# A nanobody interface on a Planktothrix coiled-coil protein

## The starting design

The target is a coiled-coil domain-containing protein from Planktothrix sp., possibly a single domain of it. All structures and binding effects here are computed, not measured, and may be mistaken.

Target sequence: QSKQNQINTLNSQLNKANYDIKELHAQKNVLSQKINCLNQDINQKQAEINQLTRQLIQYSNMRIAEGKYIGNIKEKNSRYHFNPKCPDWKMLVAEYVLRLDDSPNRNIVSSNNSRIFIKHHLKKCKNCSQLN

Starting nanobody: QVQLVETGGGLVQAGGSLRLSCVASGGTVNFISMGWFRQAPGKERDFVAGILAGSTSLYYQDSVKGRFTISRDNAKNTVYLQMNSLKPEDTAVYYCKANWGSDVRTLRIASVWGRGTLVTVSS

The predicted pose of the binder on its target:
């Protein structure tokens, strides 16, 4: 009888432990599914960031290409350029992009309006006019 | 915070060669552009060479074209400037510059300059 009481107590404890184990496994499965969903969301957001970064780079390049004219407004006797085949145009565009954060102190200006260059006494590049 | 350190400057005789290195550290960023500038005493900081993302071309100032070569090692976050056929006119402090997108939504560009390395070309 004393042994039977001990057996009954141990069986009750074992049943509770088994129930607790099953409940913890269920909780673990739910958390595992949430972790998987969060990882998928992270991967999707990283892919979106990469795509937006590529679009920013393309947008920056388009803005420079959309500036019909480019010139150094602080360099006396310099010219402003408008033909992408002109070596001076290419050089100025490269420096302009590298100095995008130097505004307002930027010497190189890209604009669709030629009047800003004329205002700073720059003349039109003859080579740009002669190239196709 | 991103830092650029230039090395490889020094004294060299005209006609000689030097290779400058610019190592980026202090973060993982996708650079939009990297390049070299130089500043001679009493002059403004002038463009020398550049690499722009979204372009397969390398860009050089006319006075160095054919003599200088810019290159990039993405695995080492390093930009190089190989300078050949050096002339006394190339004497200057050479600076590396890098730009990256700091906020894609506002199109903000962040940048950093290196501390510079002195190149002296004697006649």
């Amino acid at each position: 009888q004393s042994k039977q009481n001990q057996i009954n107590t141990l069986n009750s404890q074992l049943n509770k432990a088994n129930y607790d184990i099953k409940e913890l496994h269920a909780q673990k499965n739910v958390l595992s599914q949430k972790i998987n969903c969060l990882n998928q969301d992270i991967n999707q957001k990283q892919a979106e960031i990469n795509q937006l970064t590529r679009q920013l780079i393309q947008y920056s390049n388009m803005r420079i290409a959309e500036g019909k004219y480019i010139g150094n407004i602080k360099e006396k006797n310099s010219r402003y350029h408008f033909n992408p085949k002109c070596p001076d145009w290419k050089m100025l565009v490269a420096e302009y992009v590298l100095r995008l954060d130097d505004s307002p102190n930027r010497n190189i200006v890209s604009s669709n309006n030629s009047r800003i260059f004329i205002k700073h006494h720059l003349k039109k590049c003859k080579n740009c006019s002669q190239l196709n | 915070q991103v830092q650029l350190v230039e090395t490889g400057g020094g004294l060299v005789q005209a006609g000689g060669s030097l290779r400058l290195s610019c190592v980026a550290s202090g973060g993982t960023v996708n650079f939009i552009s990297m390049g070299w500038f130089r500043q001679a005493p009493g002059k403004e900081r002038d463009f020398v060479a550049g690499i722009l993302a979204g372009s397969t071309s390398l860009y050089y100032q006319d006075s160095v074209k054919g003599r200088f070569t810019i290159s990039r090692d993405n695995a080492k976050n390093t930009v190089y400037l190989q300078m050949n056929s050096l002339k006394p006119e190339d004497t200057a402090v050479y600076y590396c510059k890098a730009n990256w997108g700091s906020d894609v939504r506002t199109l903000r560009i962040a940048s950093v300059w290196g501390r510079g390395t002195l190149v002296t070309v004697s006649s």

Residues are numbered sequentially along each chain. The nanobody spans two helical stretches of the target. Its S33, F37 and F47 surround target L98, while its L52 and Y59 rest against target A94. On the other stretch, binder I32 and A53 meet target I57, and binder L107 lies against target L56 and Y59. Binder K97 forms salt bridges with D101 and D102 in a target loop.

Each variant is built on the current lead, initially this design, and replaces it only if predicted to bind better. Mutations always refer to the binder and come in groups, so their individual effects are inferences.

## The CDRs along the target helices

G50E/L107D is predicted to bind worse. Binder G50 grazes target L98, and binder L107 covers target L56 and Y59. The variant has no reliable modelled pose, but placing carboxylates against these largely nonpolar surfaces plausibly costs hydration without supplying a charged partner.

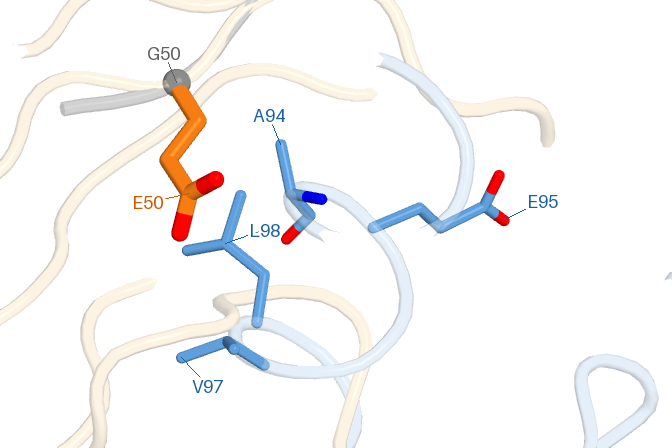
G50E overlaid on the earlier pose near target A94, E95, V97 and L98, with the old side chain gray, the new one orange and target residues blue. In every panel, a dashed line is a polar contact in that particular model; a bond that most other predictions lack is treated as absent in the text.

F31L/I32T, in CDR1, is expected to help and becomes the current lead. Binder L31 brushes target I57 where F31 had no steady contact, while T32 gives up the packing of I32 on that residue. At target L98, binder N99 gains packing and S33 loses it. These exchanges do not clearly explain the gain.

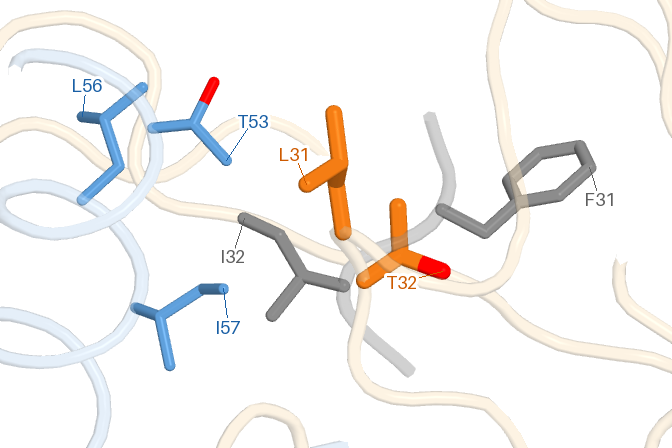
F31L and I32T beside target T53, L56 and I57.

Y59W/G101L/D103E is expected to be a much weaker binder. In the lead, binder Y59 sits against target K90 and A94, and binder G101 and D103 skim target L56. All three replacements are larger, so crowding is possible, though no dependable pose emerges.

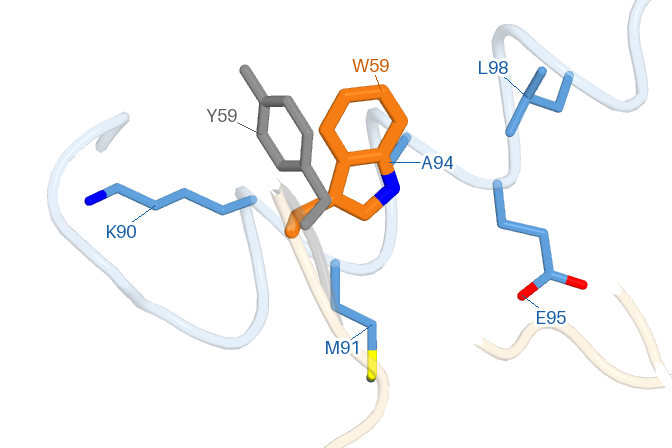
Y59W overlaid on the earlier pose near target K90, M91 and A94.

With G35M/L52F/S111N, predicted binding is far worse. Binder G35 lies close to target L98, binder L52 fits against target A94 and V97, and binder S111 hydrogen-bonds to target D101. The variant's placement is uncertain, but methionine and phenylalanine may be too bulky for this closely fitted patch.

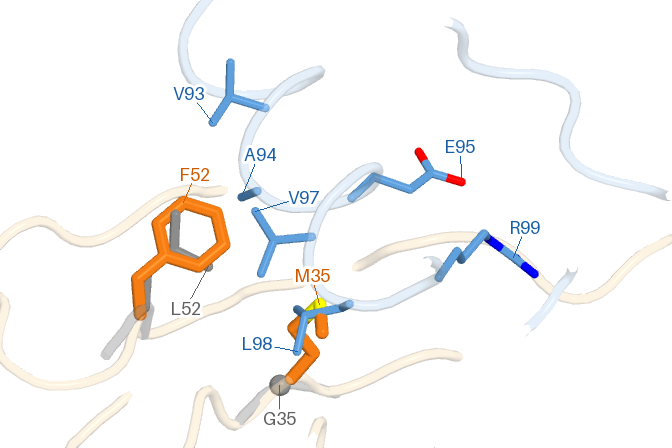
G35M and L52F overlaid on the earlier pose near target A94, V97 and L98.

## CDR3 and neighboring contacts

G101I/L107G is expected to leave binding about the same, so the lead stays. Binder I101 packs against target I57, where glycine only grazed target L56. Removing the leucine at 107 forfeits contact with target Y59, and binder S111 stops packing on target D101. The gain and losses may cancel.

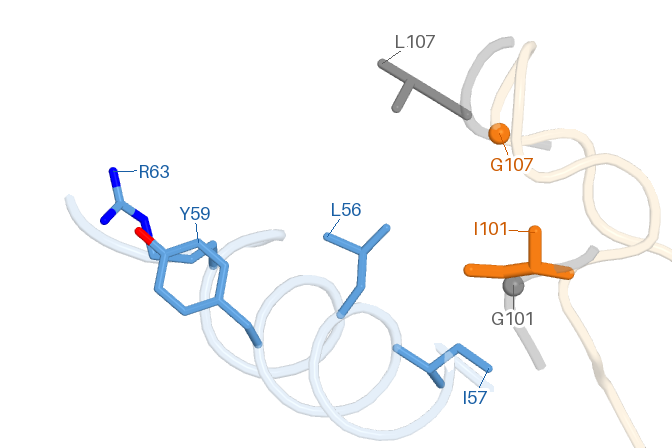
G101I and L107G with target L56, I57, Y59 and R63.

N99L/G101R/I109V also makes little predicted difference. Binder L99 still contacts target L98 but cannot make asparagine's hydrogen bond to the backbone of target V97. Binder R101 reaches target I64 and bonds to the S60 backbone, while binder V109 preserves contact with target L100. Binder K97 gains a salt bridge, but F47, A53 and Q61 each lose a contact, suggesting another even trade.

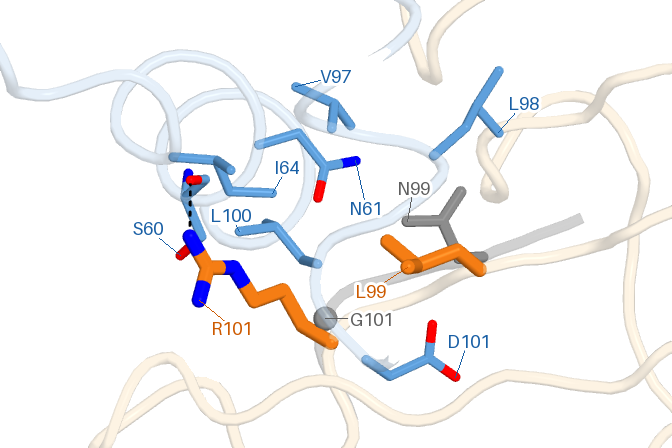
N99L and G101R with target S60, I64, V97 and L98.

G54S/Y59R/G101S is expected to hurt badly, and yields no trustworthy pose. The two binder glycines lie near target I57 and N61, and target L56, respectively. Arginine at binder position 59 would put a positive charge where tyrosine packs against target K90, making repulsion one possible cause.

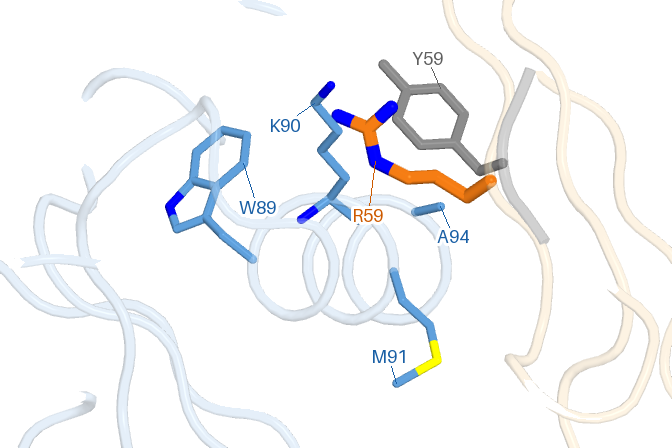
Y59R overlaid on the earlier pose near target K90, M91 and A94.

M34V/N99F is predicted to be a weaker binder. Binder position 34 stays at the fringe of target L98. Binder F99 covers target L98 and L100 but loses the hydrogen bond to the V97 backbone. Binder A53, L107 and S111 also lose contacts, so the ring may add local packing at the expense of overall fit.

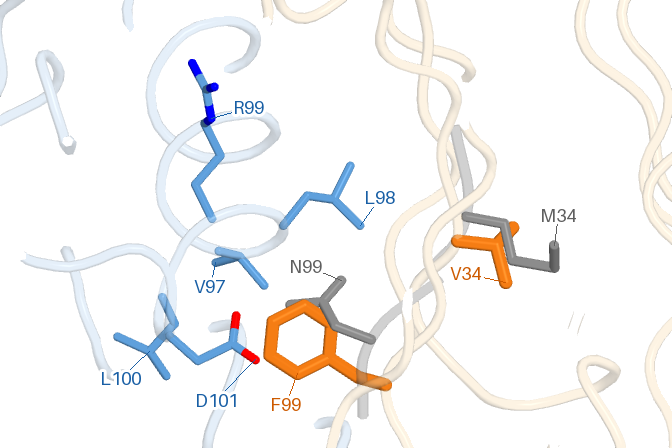
M34V and N99F near target V97, L98 and L100.

## CDR2 and the adjoining loops

N30T/S57E/Y59H is predicted to bind better and takes over as the current lead. Binder S57 had no steady partner, whereas E57 forms a salt bridge with target K90. Binder H59 keeps tyrosine's packing on target K90 and A94 with a smaller ring, and position 30 remains out of steady contact. The charge pair is the likeliest contributor, although the pose also shifts.

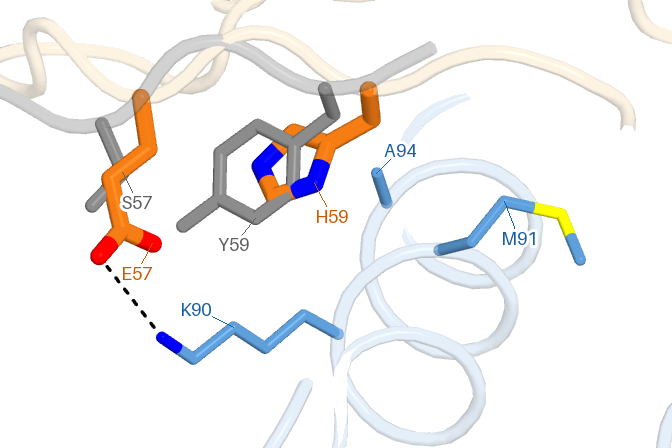
S57E and Y59H with target K90, M91 and A94.

For M34I/K97N/G101H, much weaker binding is expected. Binder M34 and G101 make only glancing contacts, but binder K97 bonds to the backbone of target L98 and pairs with target D101. No pose is well supported; still, the short, neutral asparagine cannot preserve that salt bridge.

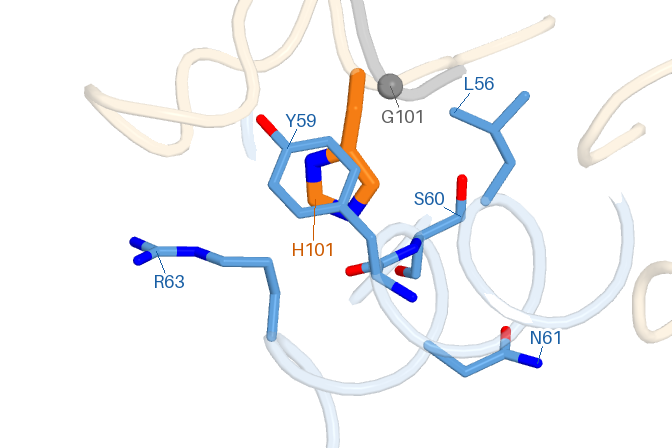
G101H overlaid on the earlier pose near target L56, Y59 and S60.

A53F/G101I/T106S is expected to be a much stronger binder and is carried forward. Binder I101 packs on target L56, where glycine only skimmed target Y59. Binder F53 lightly touches target I57 and N61, and binder S106 brushes target R63; neither position had a steady contact in the previous lead. The pose shifts, bringing binder T30 and T32 onto target I57 and giving T32 a backbone hydrogen bond to target N61. Better seating on this helix may outweigh contacts lost by binder N99 and S111.

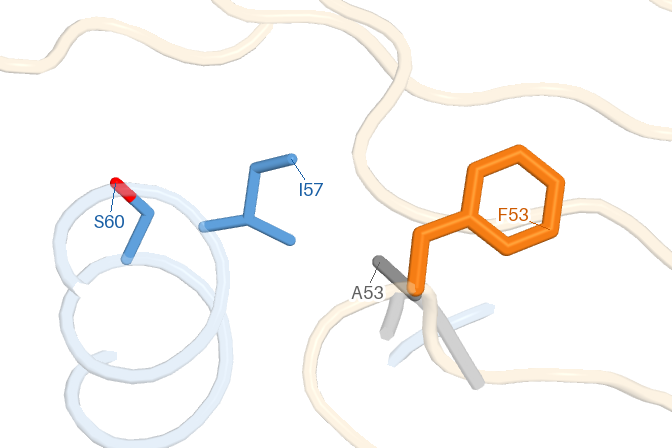
A53F beside target I57 and S60.

## Contacts around target I57, K90 and L98

T32I/F53A, which restores two starting residues, is predicted to bind far worse. Binder I32 only grazes target S60 and N61, lacking threonine's I57 packing and N61 bond. Binder A53 takes up both contacts, yet binder L107 loses target R63. T32, F53 or both therefore appear important to the current fit.

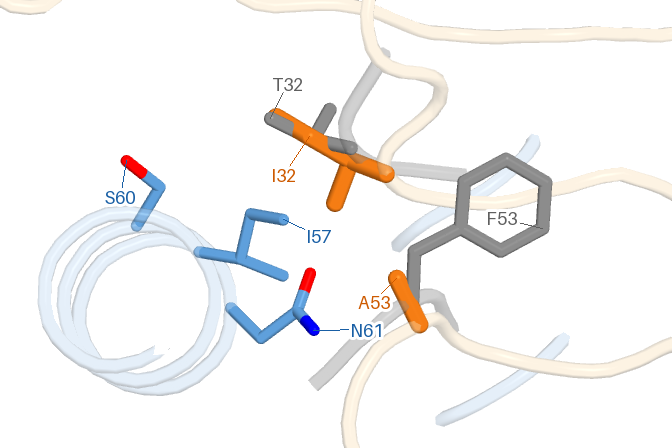
T32I and F53A with target I57, S60 and N61.

L52I/G54S/L107M is expected to hurt substantially, with no reliable pose. Binder L52 rests on target A94 and V97, binder G54 lies close along the I57 helix, and binder L107 spans target L56, Y59 and R63. Even these modest changes of shape may disturb a close fit.

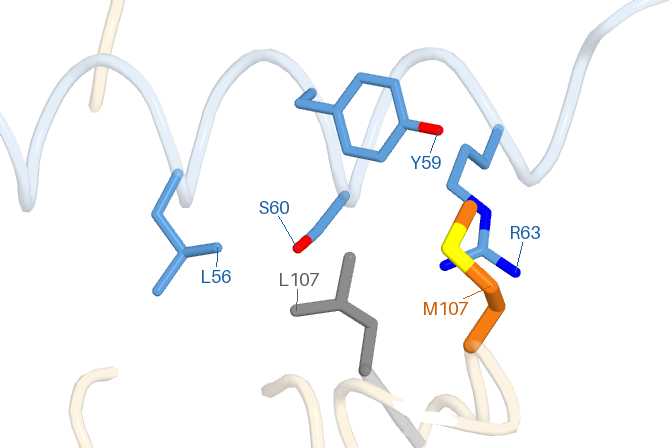
L107M overlaid on the earlier pose near target L56, Y59 and R63.

A much weaker binder is also predicted from T32M/E57S. Binder M32 packs on target S60 and N61, giving up I57 and the backbone hydrogen bond. Binder S57 loses the salt bridge and packing with target K90, and binder E44 loses its bond to target N107. New packing elsewhere apparently cannot replace these polar anchors.

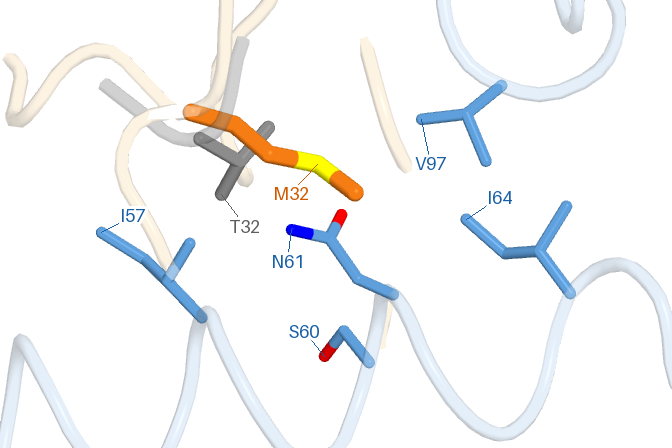
T32M near target I57, S60 and N61.

L31I/L107M/S111D is predicted to bind much worse, and its placement is unresolved. Binder L31 only brushes target I57, while methionine again replaces the well-packed binder L107. Binder S111 sits against target D101, so an aspartate there could be repelled.

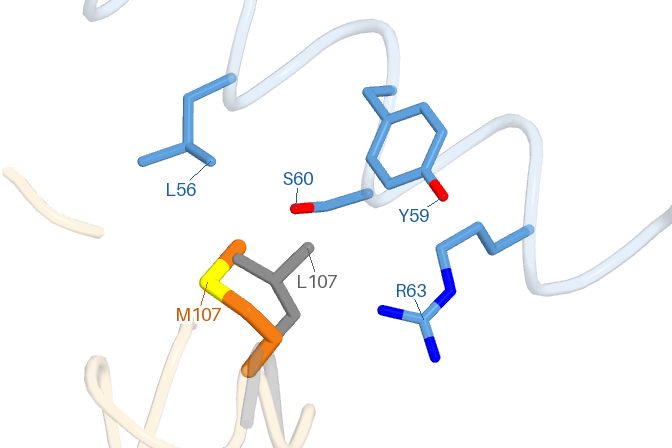
L107M overlaid on the earlier pose near target L56, Y59, S60 and R63.

L31F/E57Y/H59K is expected to hurt considerably. Binder position 31 still grazes target I57, but both CDR2 residues leave target K90: Y57 packs on target M91, A94 and L98, and K59 forms a salt bridge with target E95. Binder F37 loses target L98 and R99, suggesting that the new contacts come at the framework's expense.

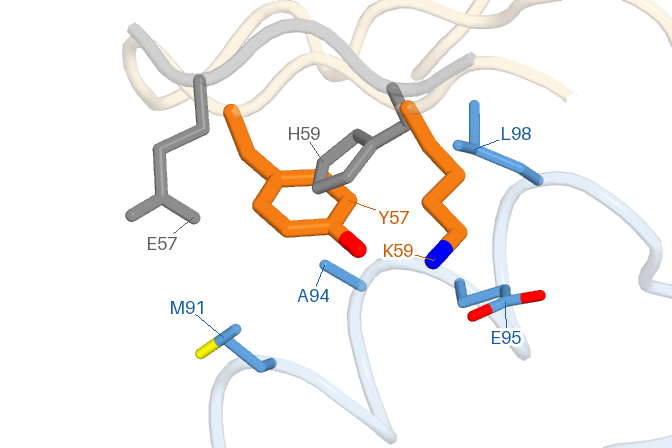
E57Y and H59K with target M91, A94, E95 and L98, the old binder overlaid on the new pose.

G35S/L107I is expected to be a far weaker binder. Binder S35 adds a hydrogen bond to the backbone of target L98, but binder S33 and F37 lose their packing on that residue. Binder I107 keeps target Y59 and R63 while exchanging L56 for S60. The added bond seemingly fails to repay the lost hydrophobic contacts.

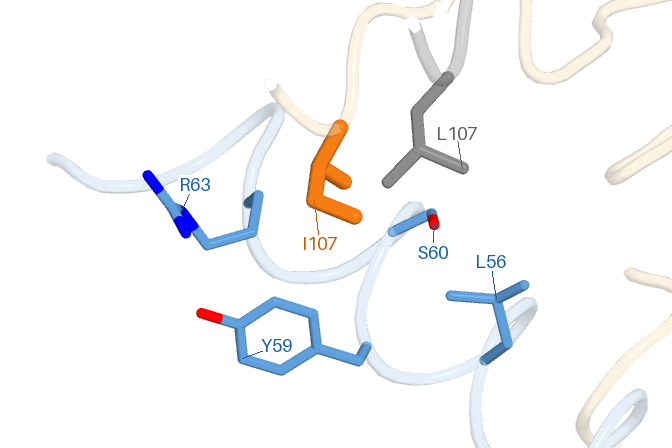
L107I with target L56, Y59, S60 and R63.

## The interface as a whole

The best design carries N30T/F31L/I32T/A53F/S57E/Y59H/G101I/T106S. It is predicted to bind far better than the start, with a confidently modelled interface.

Final nanobody: QVQLVETGGGLVQAGGSLRLSCVASGGTVTLTSMGWFRQAPGKERDFVAGILFGSTELHYQDSVKGRFTISRDNAKNTVYLQMNSLKPEDTAVYYCKANWISDVRSLRIASVWGRGTLVTVSS

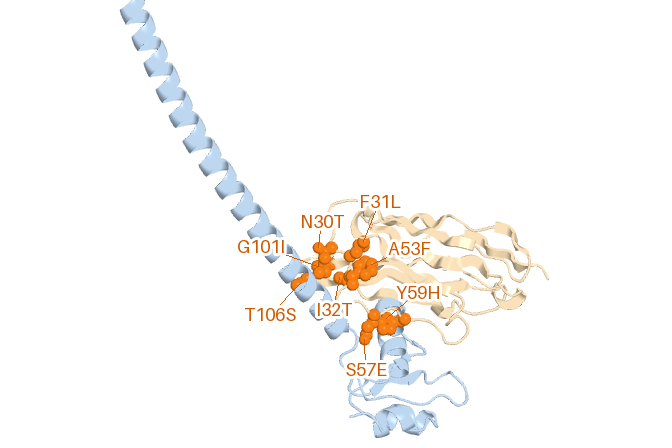
The final complex, with the target pale blue, the binder pale orange and side chains that differ from the start as orange spheres.

The predictions favor close packing around target L98 by binder S33, F37 and F47, with glycine at 35 and leucine at 52 against target A94 and V97. On the other helix, they favor hydrophobic I101 and L107 over target L56, and the small T30 and T32 against target I57, with F53 alongside.

The favored polar contacts are an acid at binder 57 facing target K90, supported by a compact ring at 59, and a lysine at 97 facing target D101. Binder T32, R45, K97 and N99 add hydrogen bonds involving backbone atoms.

The predictions argue against added bulk at binder 35 and 52, acids facing nonpolar patches or target D101, a positive charge at binder 59, and new contacts that displace the packing on target L98. Because no mutation is tested alone, these preferences apply most securely in combination.